Interviewer: What surface does the binder cover?

Designer: A mostly helical face of a bacterial pentapeptide repeat-containing protein, with hydrophobic side chains bordered by polar and charged ones. Nothing here is assayed; every structure and effect on binding is a model's prediction.

Interviewer: The target sequence is: MDSILSERARVRDASHRFTQALELLSLPGQNERLAGIYALDGLAGEAVDAQMHGAITEVLSAFVRRRARYDLGFTPIERTSIEVQAALTALGRKPQQLSNQDRPLDLHGIALREAYLPLCHFENAFLYDCDFEGALLVGAHLKGAWLARCNLTRANLDGADLRGADLTGVKGLIPAHLTDVQWDNDTRWP

The starting 64-residue minibinder is: MKLTPKKIVYDEGGEAIYREYENGKHTWKVIQFLDVVILINLDTGDIYSGITEEEAFEIIEESD

The two are predicted to dock like this:
């Protein structure tokens, strides 16, 4: 009985904190949005259930998609913003936890120039049509990731796990940036 | 049954809409943030994601 009541209290507390973080993330000020991202990152690092982790992932990925949109009609040469970087760091901190529904992390078609993503967990993520020019992906966990048609010019993938990854149509990939990568027969190369 | 919100809050950036509903048993919050919908039971803390707005209302109605 007491353990059931304690678990219900923890669930309500986590949901309250999620709501507070989301309110911060929705404000027009960058500092408030960063505080919201950090709050969601902290909440995801706790022993929260899969539903909460999924909600955090959906919110952060929506935030990234909205703010890092890759506009093919304009070439925004801007580096990844501090708030997008913070959201990406939070999204990549742990392997994605999936509920009963298959919901891959969807970050396709965004600009991630010079993003700092060492050891990030983007296994099976939808990352096609992304601009990773100059990004640091050293040791990144990209097993099964969909990286088709990405710009990897000057991106560093040393030590990355590319087993099963789809790299068809990728630009700028050179051997000097693929030292010690893991790959297998399912890896699709350009 | 058609639900009418008890409270609606819009953020200053126009990226989120927060709506509260009561269904005789619980108080619920439906959050539309950008292209995602989050439903929270404010009494239990249960949270639902990966759903449409219509699915959120179905959950509220079925719990009454």
């Amino acid at each position: 009985m007491d353990s059931i009541l304690s678990e219900r209290a923890r669930v309500r507390d986590a949901s309250h904190r999620f709501t507070q973080a989301l309110e911060l993330l929705s404000l027009p000020g960058q500092n408030e949005r960063l505080a919201g991202i950090y709050a969601l990152d902290g909440l995801a690092g706790e022993a929260v259930d899969a539903q909460m982790h999924g909600a955090i992932t959906e919110v952060l990925s929506a935030f990234v998609r909205r703010r890092a949109r890759y506009d093919l009609g304009f070439t925004p040469i801007e580096r990844t913003s501090i708030e997008v970087q913070a959201a990406l760091t939070a999204l990549g901190r742990k392997p994605q936890q999936l509920s009963n529904q298959d919901r891959p992390l969807d970050l396709h078609g965004i600009a991630l120039r010079e993003a700092y993503l060492p050891l990030c967990h983007f296994e099976n993520a939808f990352l096609y049509d992304c601009d990773f020019e100059g990004a640091l992906l050293v040791g990144a966990h990209l097993k099964g990731a969909w990286l088709a048609r990405c710009n990897l010019t000057r991106a560093n993938l040393d030590g990355a796990d590319l087993r099963g990854a789809d790299l068809t149509g990728v630009k700028g990939l050179i051997p000097a940036h693929l030292t010690d990568v893991q790959w297998d027969n399912d890896t699709r190369w350009p | 049954m058609k639900l009418t919100p008890k409270k609606i809050v819009y953020d200053e950036g126009g990226e989120a809409i927060y709506r509260e509903y009561e269904n005789g048993k619980h108080t619920w919050k439906v959050i539309q943030f950008l292209d995602v919908v989050i439903l929270i039971n404010l009494d239990t803390g249960d949270i639902y994601s990966g759903i449409t707005e219509e699915e959120a209302f179905e959950i509220i109605e079925e719990s009454d």

Each step mutates the current lead, initially this sequence. Is V36K+G45S worth it?

Designer: Probably not; binding is predicted to fall sharply, with no reliable pose. In the lead, binder Val36 rests against target Glu58, and Gly45 makes a backbone hydrogen bond to target Ser15. A side chain at 45 may crowd that close approach, but Lys36 could equally be responsible.

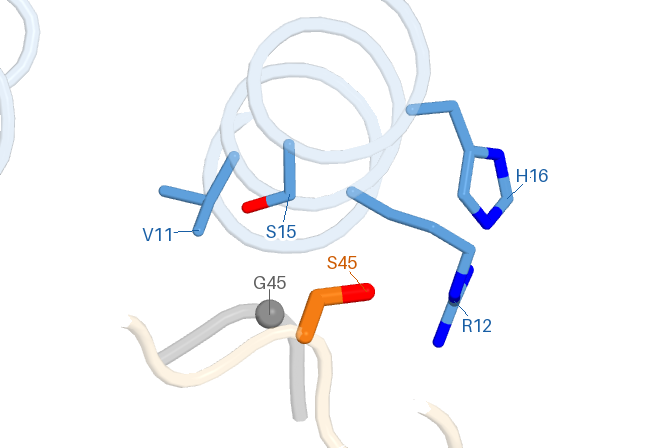
G45S near target Val11, Arg12, Ser15 and His16, with old side chains gray, new ones orange and target residues blue. Only one of the repeated predictions is pictured each time, with dashes for its possible hydrogen bonds; only those that persist from model to model count as bonds in the text.

Interviewer: Would E12R+D35H+V36I tighten or loosen the grip?

Designer: Loosen it, by prediction. Binder Ile36 reaches beyond target Glu58 to Val59 and Ala62, but binder Ile38 loses Val59. Loop position 12 contributes little either way. The likeliest cost is His35, which gives up aspartate's salt bridge to target Arg65.

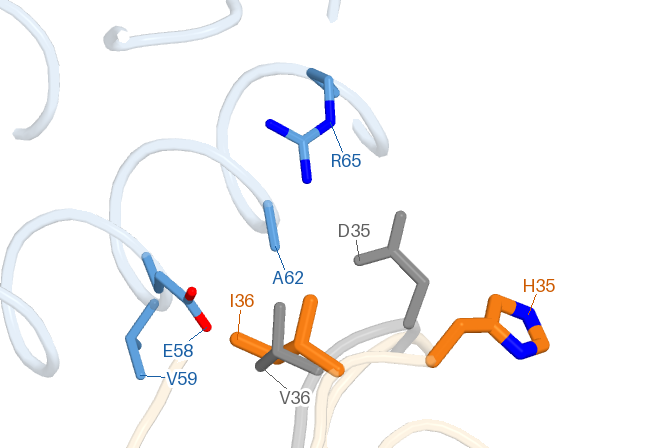
V36I and D35H with target Glu58, Val59, Ala62 and Arg65.

Interviewer: Rate I40V: helps, hurts, or neutral?

Designer: It helps predicted binding and becomes the current lead. On the binder's fourth strand, Ile40 lies against target Phe18, whereas the shorter valine only grazes Ser15 and Thr19. Binder Ile47 gains target Ser15 but loses Gln51 and Ala55. These contacts don't explain the gain.

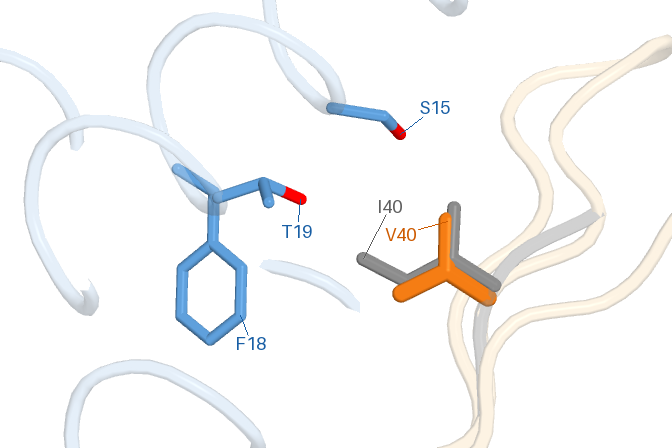
I40V beside target Ser15, Phe18 and Thr19.

Interviewer: Assess whether A16L+F33Y damages binding.

Designer: It doesn't; predicted binding improves, and both carry forward. On the binder's second strand, Ala16 hardly reaches target Ser26, while leucine covers Leu22, Glu23 and Ser26. Binder Tyr33 keeps phenylalanine's contacts with target Leu22, Leu25, Val59 and Ala62, dropping Ser26. Leucine plausibly fills spare room, though the pair shares the credit.

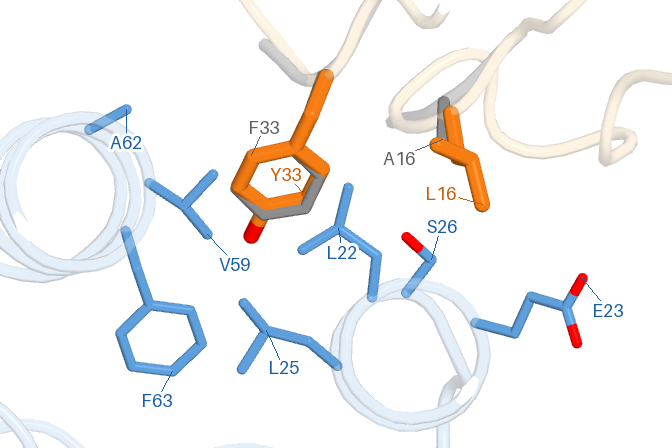
F33Y and A16L among target Leu22, Glu23, Leu25, Ser26, Val59, Ala62 and Phe63.

Interviewer: Is D35E+D46E+I47L worth making?

Designer: Not for binding; no change is expected, so the lead stays. Binder Glu35 preserves the salt bridge to target Arg65, position 46 remains peripheral, and Leu47 meets target Phe18, Gln51 and Met52 just as isoleucine does. Similar chemistry seems to do the same jobs.

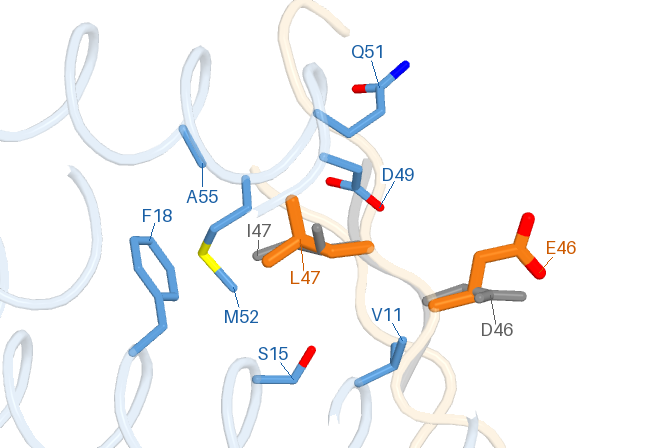
I47L and D46E near target Val11, Ser15, Phe18, Gln51, Met52 and Ala55.

Interviewer: Does L34K+T44F strengthen or weaken the hold?

Designer: It weakens it greatly in the prediction, leaving no trustworthy pose. The binder's loop residue Leu34 sits against target Ala62 and Arg66, so lysine would put like charges together. Binder Thr44 skims target Arg8, Val11 and Arg12, where phenylalanine may be too bulky. Either could be the cause.

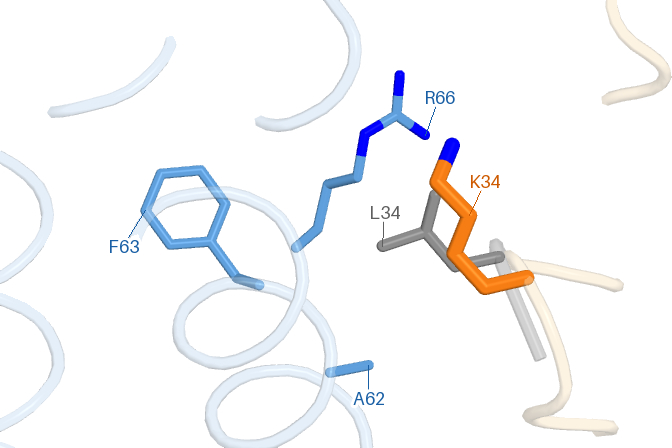
L34K laid onto the earlier design's pose, beside target Ala62, Phe63 and Arg66.

Interviewer: How would you rate G13D?

Designer: Neutral for predicted binding, and it isn't kept. Neither glycine nor aspartate in this binder loop makes lasting contact with the target.

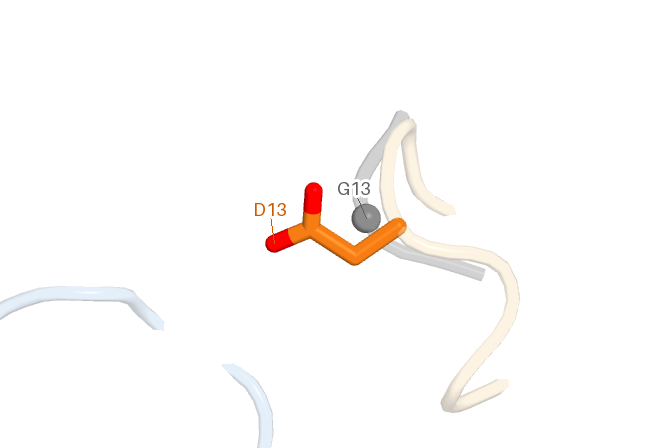
G13D, with no target residue close enough to be drawn.

Interviewer: Does D35E+I47Q+Y48S harm binding?

Designer: It does; predicted binding suffers badly. Binder Glu35 still pairs with target Arg65, but Ser48 loses tyrosine's faint touch on target Gln51. Binder Gln47 makes a backbone hydrogen bond to Gln51 and keeps Met52, yet loses Phe18. The pose shifts, and binder Glu15 loses its salt bridges to target Arg66 and Arg67. I suspect the loss of hydrophobic cover on Phe18, though Ser48 might also unsettle the binder's fifth strand.

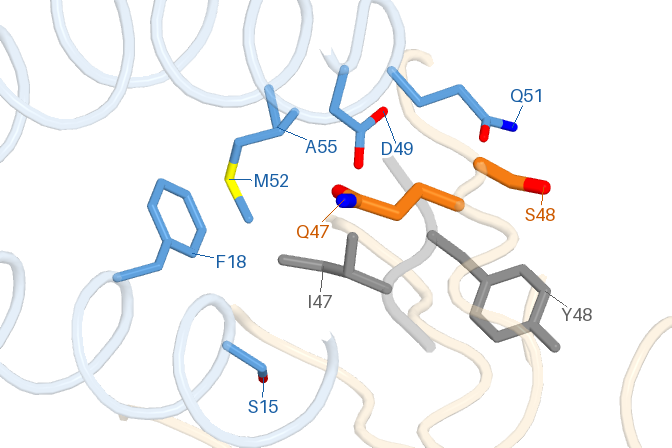
I47Q and Y48S near target Ser15, Phe18, Gln51, Met52 and Ala55.

Interviewer: What about G13D+Y18L+I47L+Y48F? Worth it?

Designer: Probably, yes. A gain in binding is predicted, and all four enter the lead. Binder Asp13 now forms a salt bridge with target Arg66. Binder Leu18 trades tyrosine's hydrogen bond to target Glu23 for packing against Leu22 and Glu23. Binder Leu47 adds target Ala55, while Phe48 still just brushes Gln51. G13D is neutral alone, and I47L appears in a neutral step, so their value may depend on the accompanying mutations.

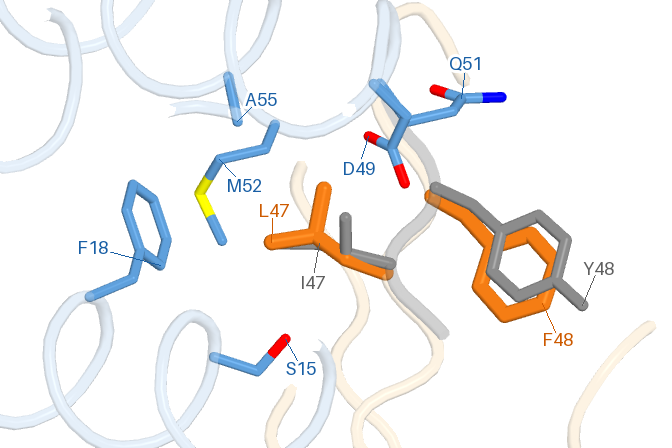
I47L and Y48F with target Ser15, Phe18, Gln51, Met52 and Ala55.

Interviewer: Would Y33R tighten or loosen the grip?

Designer: Loosen it drastically, the model predicts, with no dependable pose. Tyr33, on the binder's third strand, lies against target Val59, Ala62 and Phe63. Arginine would replace that ring with a positive charge on a hydrophobic patch close to target Arg65 and Arg66. As a lone mutation, it marks this position as critical.

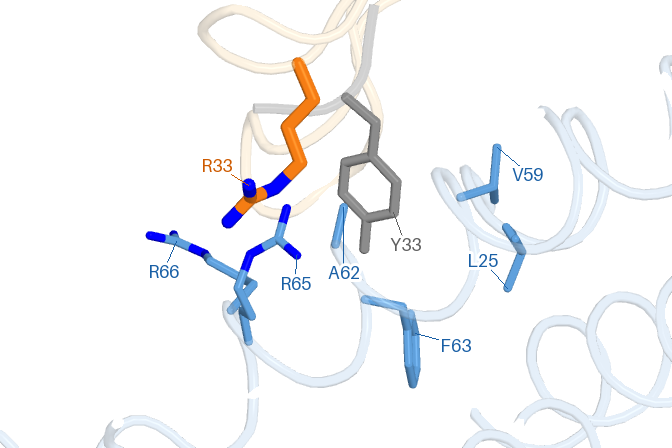
Y33R among target Leu25, Val59, Ala62, Phe63, Arg65 and Arg66.

Interviewer: Rate D11S+L18Q+V40I.

Designer: It helps, by prediction, and becomes the current lead. Binder Gln18 exchanges leucine's packing for a hydrogen bond to target Glu23, a natural partner for an amide. Binder Ser11 has less contact with target Ser26 than aspartate does, and restored Ile40 meets target Ser15 instead of Thr19. No mutation is isolated, and with gains in both directions at 40, neither valine nor isoleucine looks universally preferable.

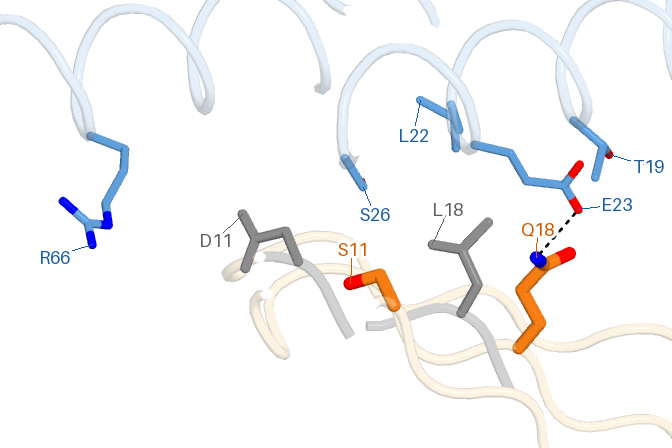
L18Q and D11S near target Thr19, Leu22, Glu23, Ser26 and Arg66.

Interviewer: Assess whether Q18L+K29Q damages binding.

Designer: It doesn't; predicted binding is stable, and the lead stands. Binder Leu18 gives up the hydrogen bond to pack against target Thr19 and Glu23. Binder Gln29 hydrogen-bonds to Thr19, which lysine only grazes. The exchanges may offset each other.

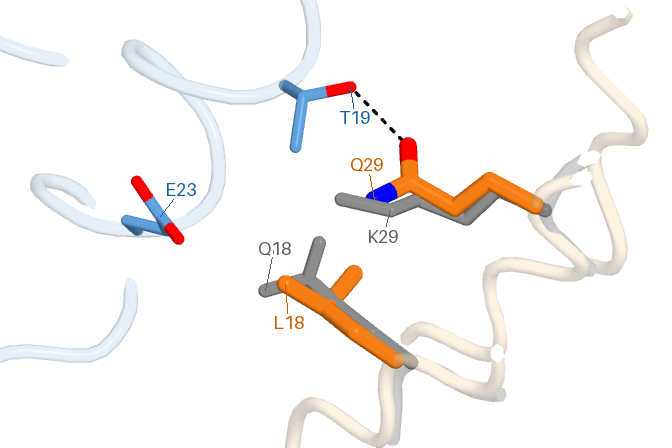
Q18L and K29Q beside target Thr19 and Glu23.

Interviewer: Is I38Y+D46T worthwhile?

Designer: Probably not; binding is predicted to fall. Binder Tyr38 keeps isoleucine's contacts with target Phe18 and Ala55, adds Val59, and hydrogen-bonds to the backbone of Ala55 and Val59. However, binder Gly50 loses its backbone hydrogen bond to target Glu58. Position 46 stays marginal, so perhaps the larger ring props the binder away from the helix.

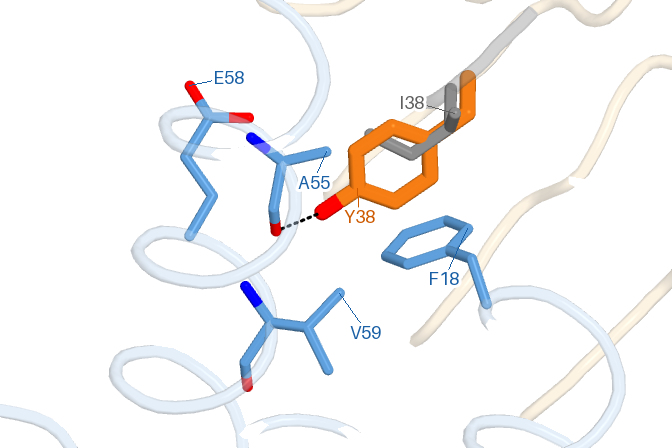
I38Y with target Phe18, Ala55, Glu58 and Val59.

Interviewer: Tighter or looser with D13Y+Y33P+L47D?

Designer: Far looser, by prediction, and no convincing pose emerges. Binder Asp13 touches target Ser26 in the lead, but the other mutations look more disruptive. Proline removes the ring covering target Leu25, Val59 and Ala62 and can break a strand. Aspartate puts a charge where binder Leu47 covers target Phe18 and Met52. Their shares can't be separated.

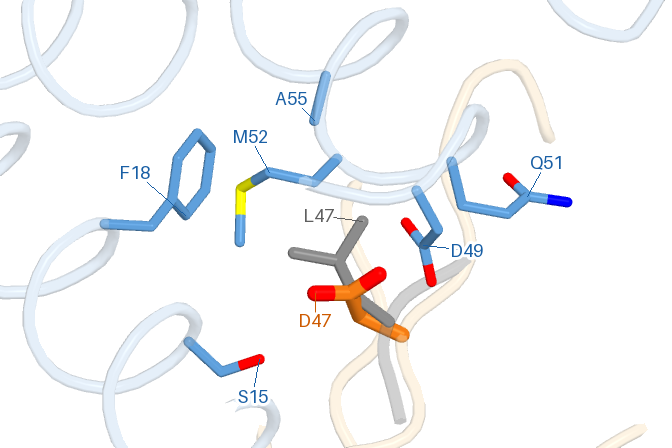
L47D laid onto the earlier design's pose, near target Ser15, Phe18, Gln51, Met52 and Ala55.

Interviewer: Does Q18N+I40R+D43S help, hurt, or neither?

Designer: It hurts predicted binding. Binder Asn18, shorter than glutamine, no longer reaches target Glu23. Binder Arg40 adds hydrogen bonds to target Ser15 and Thr19, but binder Leu47 loses target Ala55. Position 43 only skims target Arg12 either way. The new bonds apparently fail to repay the losses.

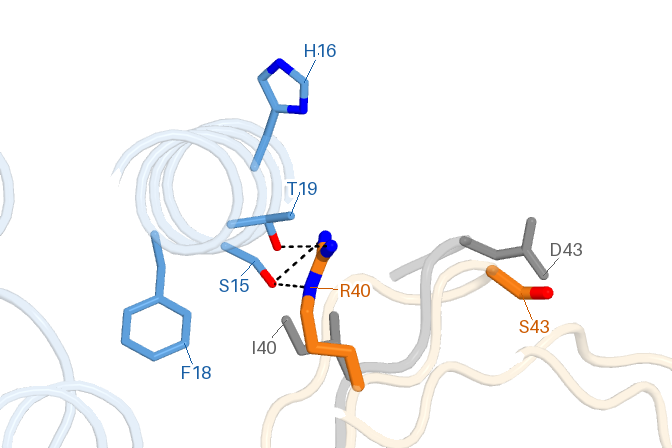
I40R and D43S near target Ser15, His16, Phe18 and Thr19.

Interviewer: Which design is best overall?

Designer: The lead formed by D11S+L18Q+V40I. It has a confidently modelled interface and far better predicted binding than the start, from which it differs by D11S+G13D+A16L+Y18Q+F33Y+I47L+Y48F.

Its sequence is: MKLTPKKIVYSEDGELIQREYENGKHTWKVIQYLDVVILINLDTGDLFSGITEEEAFEIIEESD

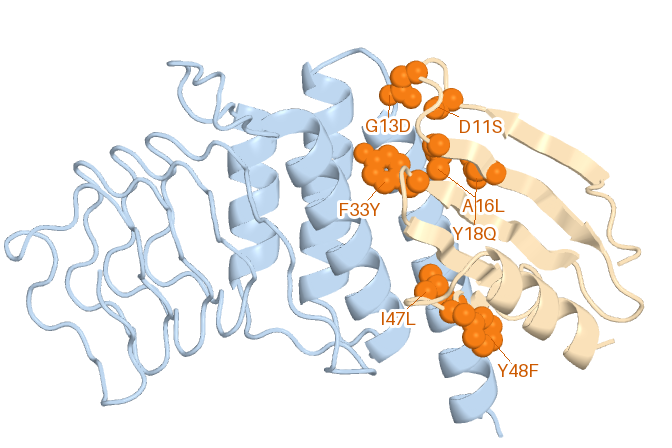
The whole final complex, with the target pale blue, the binder pale orange and side chains that differ from the start as orange spheres.

Interviewer: So what does this target want from a binder?

Designer: The predictions favor a hydrophobic center. That means an aromatic ring at binder position 33 over target Leu25, Val59 and Ala62, leucine or isoleucine at 47 and isoleucine at 38 against target Phe18, and leucines at 16 and 34 against target Leu22 and Ala62, respectively. Binder position 40 takes valine or isoleucine.

Around that, they favor an acid at binder 35 for target Arg65, glutamine or leucine at 18 beside target Glu23, and intact backbone hydrogen bonds from binder Gly45 and Gly50 to target Ser15 and Glu58.

The clearest thing to avoid is arginine at binder 33. Lysine at 34 or 36, polar residues at 47 and extra bulk at 38, 44 or 45 also look risky, though that evidence comes from combined mutations.